# Fitting a minibinder to a strand edge of mitochondrial division protein 1

An exposed β-strand edge poses a double chemical problem: its backbone needs hydrogen-bond partners, while the neighbouring side chains mix hydrophobic surface with charge. Here a 75-residue minibinder brings a strand, a helix and a loop to such a site on mitochondrial division protein 1 from Didymosphaeriaceae.

Target: MHIPPSQVKRVAFSPDGKQLASASDDGTIRLWHIRFGELRRILKGHSGQVCDVAFSSDGKQLASASSDKTVRLWHVGSRGH

Starting binder: MSIARALAALARFILRRVRLPEPGEPPRRVRVPDTFEVSADGEVTVYELTVEVEADGDDVEVIIRLRPARRRRRR

Modelled complex:
Amino acid sequence: MHIPPSQVKRVAFSPDGKQLASASDDGTIRLWHIRFGELRRILKGHSGQVCDVAFSSDGKQLASASSDKTVRLWHVGSRGH
Amino acid sequence: MSIARALAALARFILRRVRLPEPGEPPRRVRVPDTFEVSADGEVTVYELTVEVEADGDDVEVIIRLRPARRRRRR
């Protein structure tokens, strides 16, 4: 993986292996369909770097931690496991 | 302990404890404790938590803000 640490801090795979969440220094999180390589959503709201992302065990929720001193909990879907 | 590590720990704590309502479910109150303790290397750091909730159509977004607490030795 050639992601510089200063630009993308964390990636996470959904439990079913079908989605990827990538955290960015610009305060966004990108959700991707792994199979198609397509951007599904951009989660905006953090006002600082996103330092960590994680999926819930059922894959329906994502939590993100940011240098803006917040954690955000997002509903990211329930389809396709 | 760095705040980034505390934020990551909080994120996993919240994922275990908080379930957002599914689309079409009745809204729920989101409850978190007023403080969150993080232990590392024999030390405990206490952070204060506040919760903000945004609803956007059928989606609910929960924002938990973490602030360092004053040092306290309360019974």

All structures and binding effects here come from computation, not measurement. Each variant adds binder mutations to the reference, the best design so far, and is compared with it. Because mutations arrive together, explanations for any one of them are inferences.

## Ile3Leu, Leu15Gly and Glu22Ile

This combination is predicted to reduce affinity sharply. In the reference, binder Ile3 touches target Lys69, Glu22 pairs with target Lys60, and Leu15 covers a patch around target Ala54 and Ala63. The variant has no reliable pose to inspect, though glycine could plausibly cost both packing and helix stability.

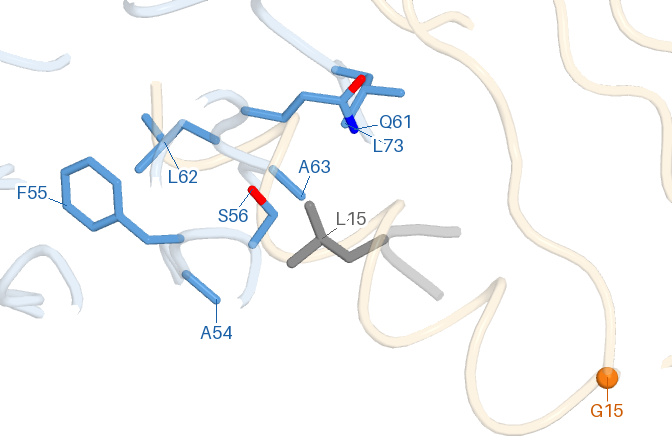
Leu15Gly laid onto the reference pose near target Ala54, Phe55 and Ala63, with the old side chain gray, the new residue orange and target residues blue. Here and below, any dashes link polar atoms that lie close in one sampled model; some don't hold up in repeat predictions, and the text doesn't count them.

## Ala4Arg, Leu7Ala and Glu61Val

Predicted binding surpasses that of the reference, and this variant replaces it. Binder Arg4 reaches target Cys51 and Ser67, while position 7 shifts from target Lys69 and Thr70 to Ala65. Binder Val61 trades a salt bridge with target Arg72 for packing, still touching Trp74. The small alanine may let the helix seat better.

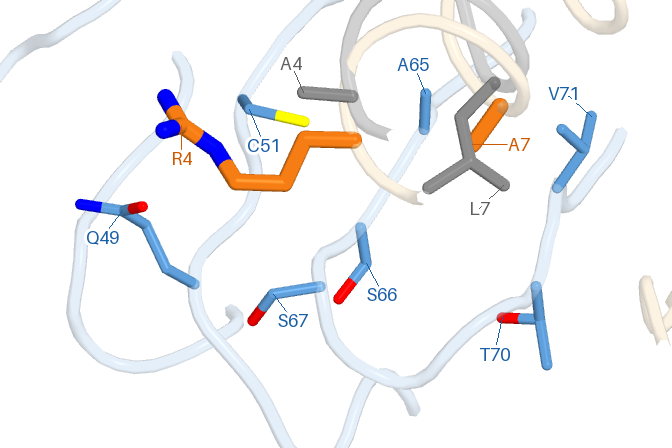
Leu7Ala and Ala4Arg near target Cys51, Ala65 and Ser67.

## Ala7Ser, Arg12Lys and Val61Asn

The modelled effect is reduced target engagement. Binder Ser7 still meets target Ala65, but Lys12 loses arginine's salt bridge to target Asp52, and Asn61 lets go of target Arg72. Positive charge alone may not suffice at position 12.

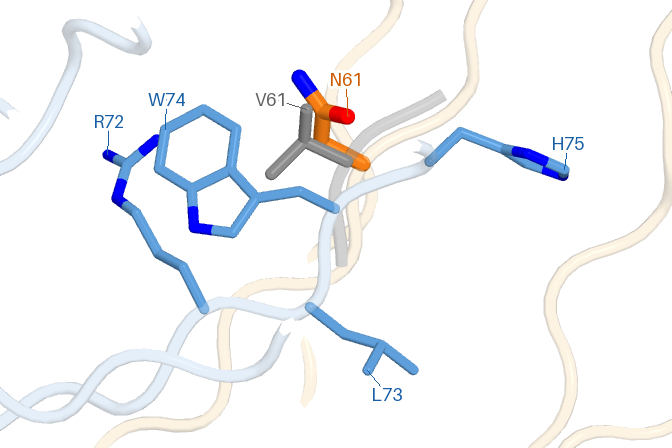
Val61Asn beside target Arg72 and Trp74.

## Glu54Arg, Val61Gln and Val62Leu

With these mutations, the binder is expected to be neither tighter nor weaker. Binder Arg54 replaces a salt bridge to target Arg72 with like-charge proximity. Meanwhile, binder Gln61 hydrogen-bonds to that arginine, and binder Leu62 adds packing against target Leu73. Gains and losses may cancel, and the reference stays.

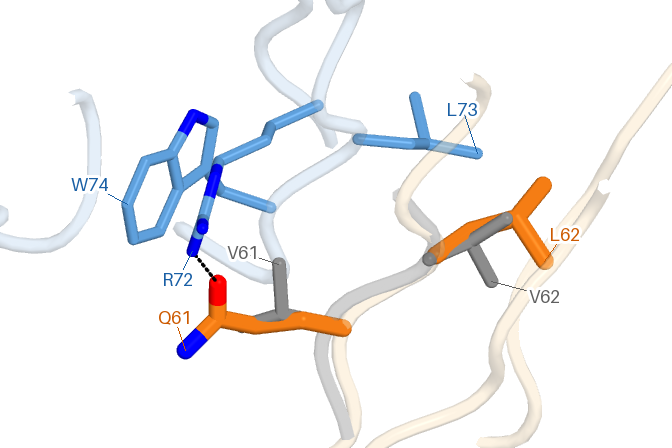
Val61Gln and Val62Leu along target Arg72, Leu73 and Trp74.

## Ala7Asn, Asp59Gly and Val61Gln

In the prediction, this looks like a long step backward. Binder Asn7 hydrogen-bonds to the backbone of target Ser66, and binder Gln61 to target Arg72. However, the helix loses packing against target Ser67 and Lys69, and Gly59 gives up target His75. New hydrogen bonds apparently fail to repay the disturbed fit.

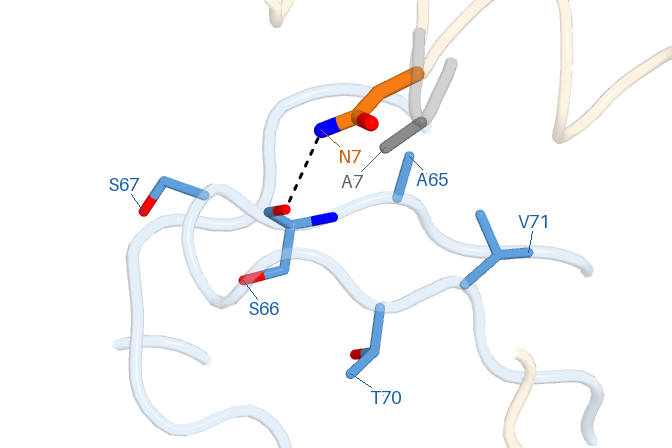
Ala7Asn near target Ala65, Ser66 and Ser67.

## Ala11Ser, Asp56Gly and Ile63Trp

Together these are a strongly affinity-reducing change in the model. Binder Ser11 loses alanine's contact with target Val71, while Trp63 extends to target Gly45. The salt bridge to target Arg41 passes from binder position 56 to Asp59. Binder Leu15 and Val18 also lose contacts, suggesting a wider disturbance.

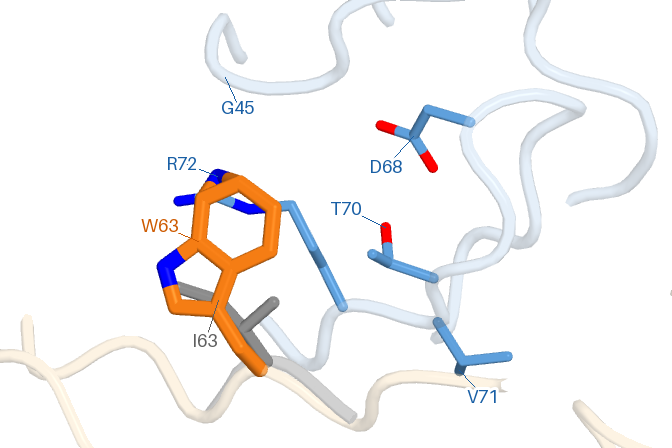
Ile63Trp near target Gly45, Thr70 and Arg72.

## Ala11Tyr, Leu15Met and Glu54Asn

Computed binding trails the reference by far. Binder Tyr11 hydrogen-bonds to target Asp52, which loses binder Ala8 and Arg12 as partners. Binder Met15 covers less of leucine's patch, and Asn54 no longer pairs with target Arg72. The large ring may crowd out its neighbours.

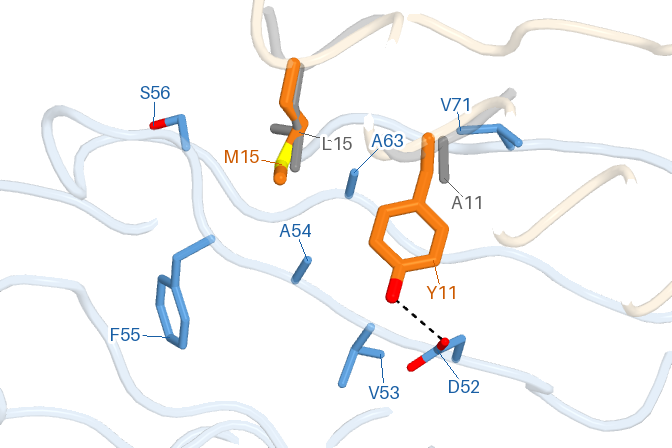
Leu15Met and Ala11Tyr near target Asp52, Phe55 and Val71.

## Arg28Asp, Val62Leu and Ala69Val

Predicted engagement improves, making this variant the reference. Binder Leu62 keeps the backbone hydrogen bond with target Leu73 and adds hydrophobic packing against it. Binder Asp28 and Val69 make no lasting contact, and Glu22 loses its salt bridge to target Lys60. Leucine's longer reach is a plausible contributor, though its effect is not isolated.

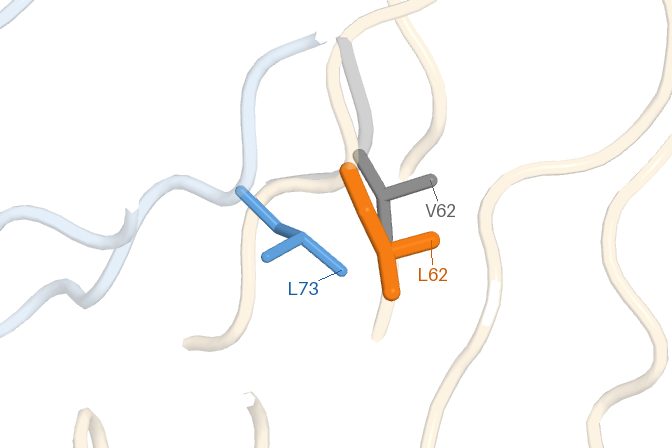
Val62Leu beside target Leu73.

## Ala11Phe, Leu62Ala and Arg65His

Once these are introduced, the binder is predicted to weaken. Binder Phe11 spreads across the surface around target Val71, but Ile3, Arg4 and Ala8 on its own helix lose contacts. Binder Ala62 keeps only backbone bonding to target Leu73, while His65 still touches target Thr70. Broader contact at one position may cost fit elsewhere.

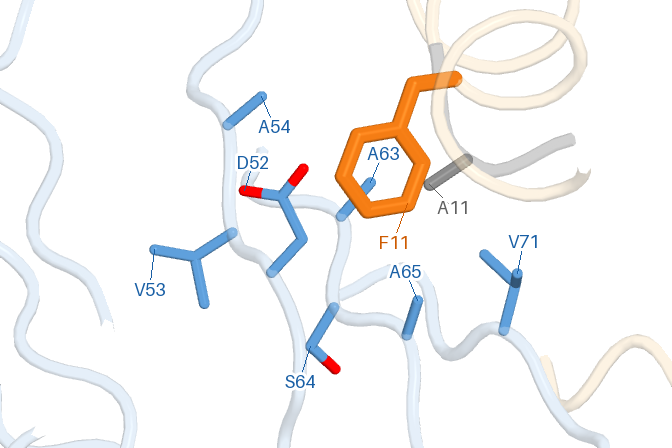
Ala11Phe near target Asp52, Ala63 and Val71.

## Ala9Arg, Leu15Ala and Ile64Val

As modelled, this looks like a wash, and the reference stays. Binder Ala15 retains only target Ala54 from leucine's patch, Arg9 finds no steady partner, and Val64 preserves backbone pairing with target Val71. New packing by binder Ala11 and Ile14 may compensate, and alanine, unlike glycine, favors a helix.

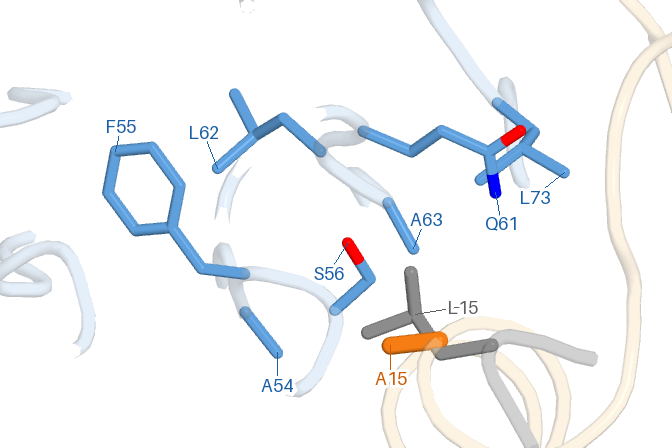
Leu15Ala near target Ala54, Phe55 and Ala63.

## Ile14Leu, Glu54Arg and Ile64Val

This set is computed to be affinity-neutral and is not carried forward. Binder position 14 moves from target Leu73 to Val71, Arg54 loses the salt bridge to target Arg72, and Val64 maintains strand pairing. That salt bridge again appears dispensable.

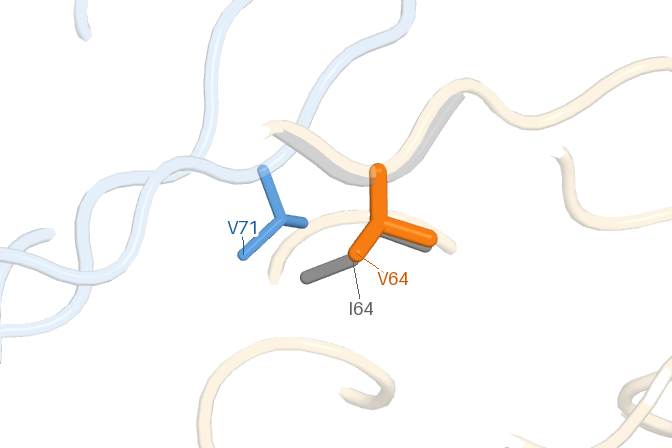
Ile64Val beside target Val71.

## Ala7Ser, Ala11Glu and Leu20Phe

Predicted binding falls far behind the reference. Binder Ser7 and Glu11 gain hydrogen bonds to the target backbone, but the glutamate sits near target Asp52, where repulsion is likely. Binder Phe20 loses the loop's backbone bond from that position to target Gln61, along with packing against target Trp74 and His75.

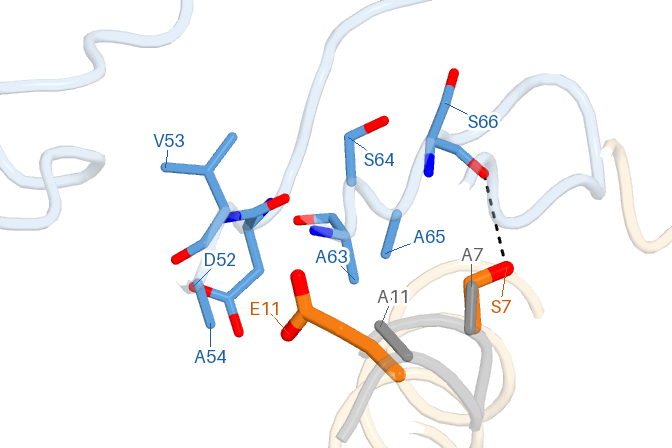
Ala11Glu and Ala7Ser near target Asp52, Val53 and Ser66.

## Ala11Glu, Leu20Ile and Asp59Glu

Computed engagement is reduced. Binder Ile20 preserves leucine's contacts, whereas Glu59 only grazes target His75, against which aspartate rested. Binder Glu11 again approaches target Asp52, strengthening the suspicion that an acid fits poorly here.

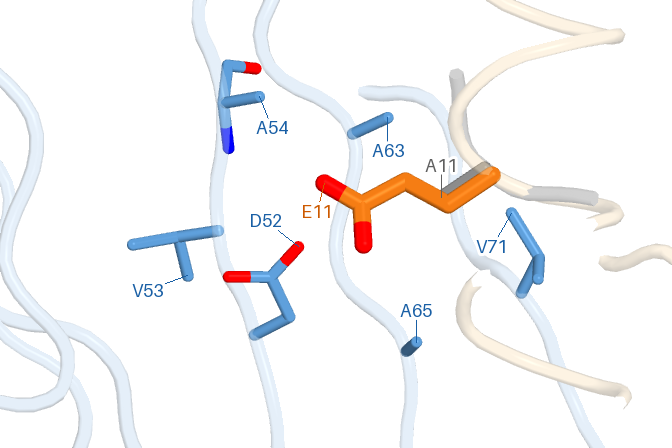
Ala11Glu near target Asp52, Ala54 and Val71.

## Ala11Leu, Arg12His and Val18Met

These mutations yield a weaker predicted binder. Binder Leu11 touches more surface than alanine, but target Asp52 loses both its packing with binder Ala8 and its salt bridge to position 12. Binder Met18 keeps its backbone bond to target Gln61 but leaves Leu73. Even hydrophobic bulk seems unwelcome at position 11.

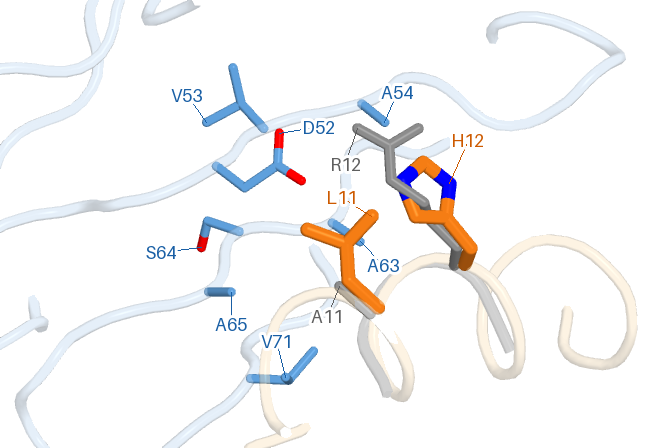
Ala11Leu and Arg12His near target Asp52, Ala54 and Val71.

## Ala7Ile, Arg12Gln and Val18Met

The model makes this look like a major setback. Binder Ile7 adds contact with target Lys69, while neutral Gln12 cannot form a salt bridge with target Asp52, and Met18 again leaves target Leu73. Binder Arg4 and Leu15 lose contacts too, consistent with a displaced helix.

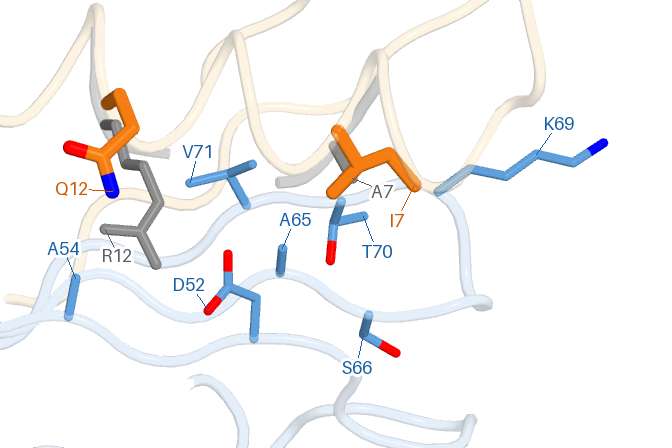
Ala7Ile and Arg12Gln near target Asp52, Ala65 and Lys69.

## Leu15Phe, Leu62Ile and Arg65Ala

This combination greatly lowers predicted affinity. Binder Phe15 and Ile62 keep their predecessors' partners, but binder Ala65 only brushes target Thr70. Binder Val18 and Leu20 lose their backbone bonds to target Gln61, perhaps because the phenyl ring pushes the loop away.

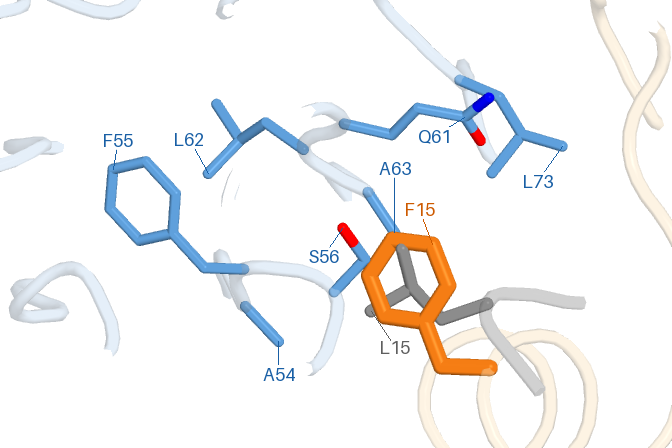
Leu15Phe near target Ala54, Gln61 and Leu73.

## Val61Phe, Ile63Asn and Arg65Gln

Modelled binding trails the reference. Binder Phe61 keeps target Trp74 but loses Arg72, and binder Asn63 loses target Thr70, which binder Gln65 still touches. The β-branched valine and isoleucine may better support both the strand and its packing.

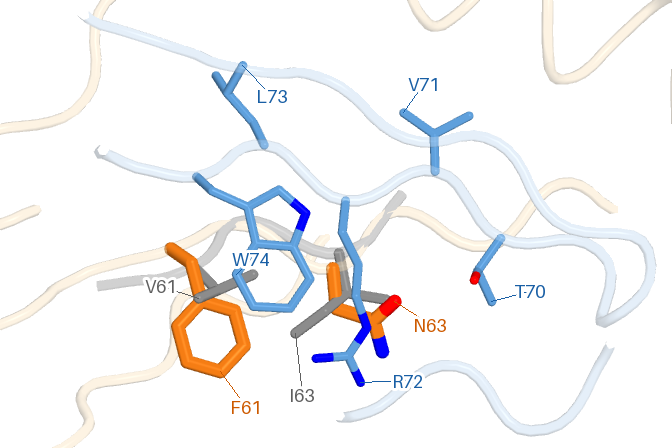
Ile63Asn and Val61Phe along target Thr70, Arg72 and Trp74.

## Arg19Glu, Leu20Trp and Ile63Glu

The expected effect is reduced engagement. Binder Glu63 gains a salt bridge with target Arg72, but Glu19 loses a glancing contact with target Gln61, and Trp20 holds none of leucine's contacts. Binder Leu15 also sheds packing. Losing the loop's anchor probably outweighs the new charge pair.

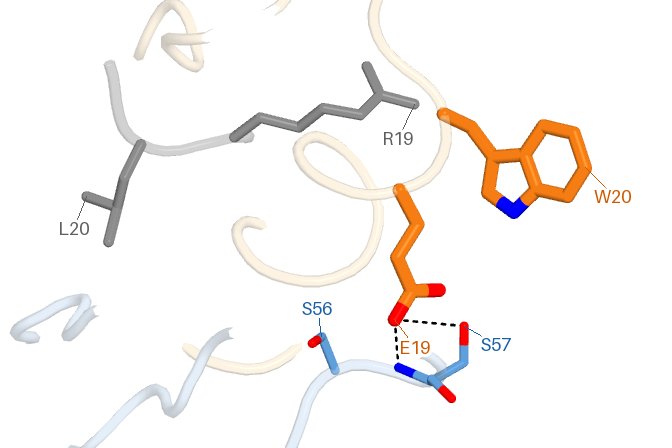
Leu20Trp and Arg19Glu near target Ser56 and Ser57, with the old binder laid onto the new pose.

## What this target asks of a binder

The best design carries Ala4Arg, Leu7Ala, Arg28Asp, Glu61Val, Val62Leu and Ala69Val. It is predicted to bind far better than the start, with a confidently modelled interface.

Final binder: MSIRRAAAALARFILRRVRLPEPGEPPDRVRVPDTFEVSADGEVTVYELTVEVEADGDDVVLIIRLRPVRRRRRR

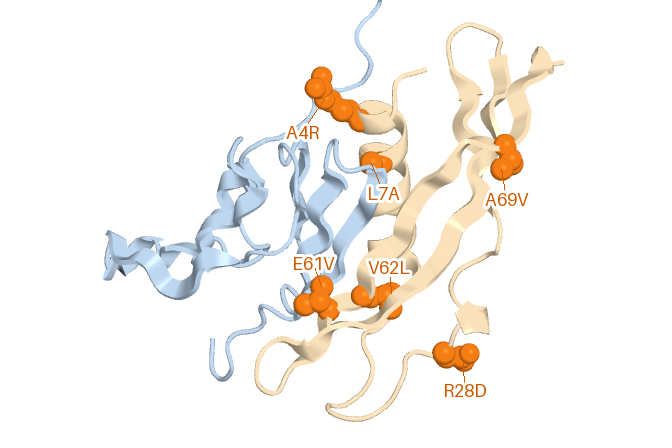
The final complex, with the target pale blue, the binder pale orange and side chains that differ from the start as orange spheres.

The predictions favor a binder strand whose positions 62, 64 and 66 pair with the backbone of target Leu73, Val71 and Lys69. Aliphatic side chains suit this strand: binder Val61 and Ile63 lie against target Arg72, and binder Leu62 against target Leu73.

On the binder helix, they favor alanine at 7 and 11, Arg12 paired with target Asp52, and Arg4 reaching target Cys51 and Ser67. Binder Leu15 covers the patch around target Ala54, although alanine is tolerated in one combination. In the loop, binder Val18 and Leu20 combine hydrophobic packing with backbone bonds to target Gln61.

With the caveat that no mutation is tested alone, the predictions disfavor larger or polar residues at binder positions 7 and 11, an acid beside target Asp52, replacing binder Arg12, glycine at 15, and aromatic rings at 15 or 20.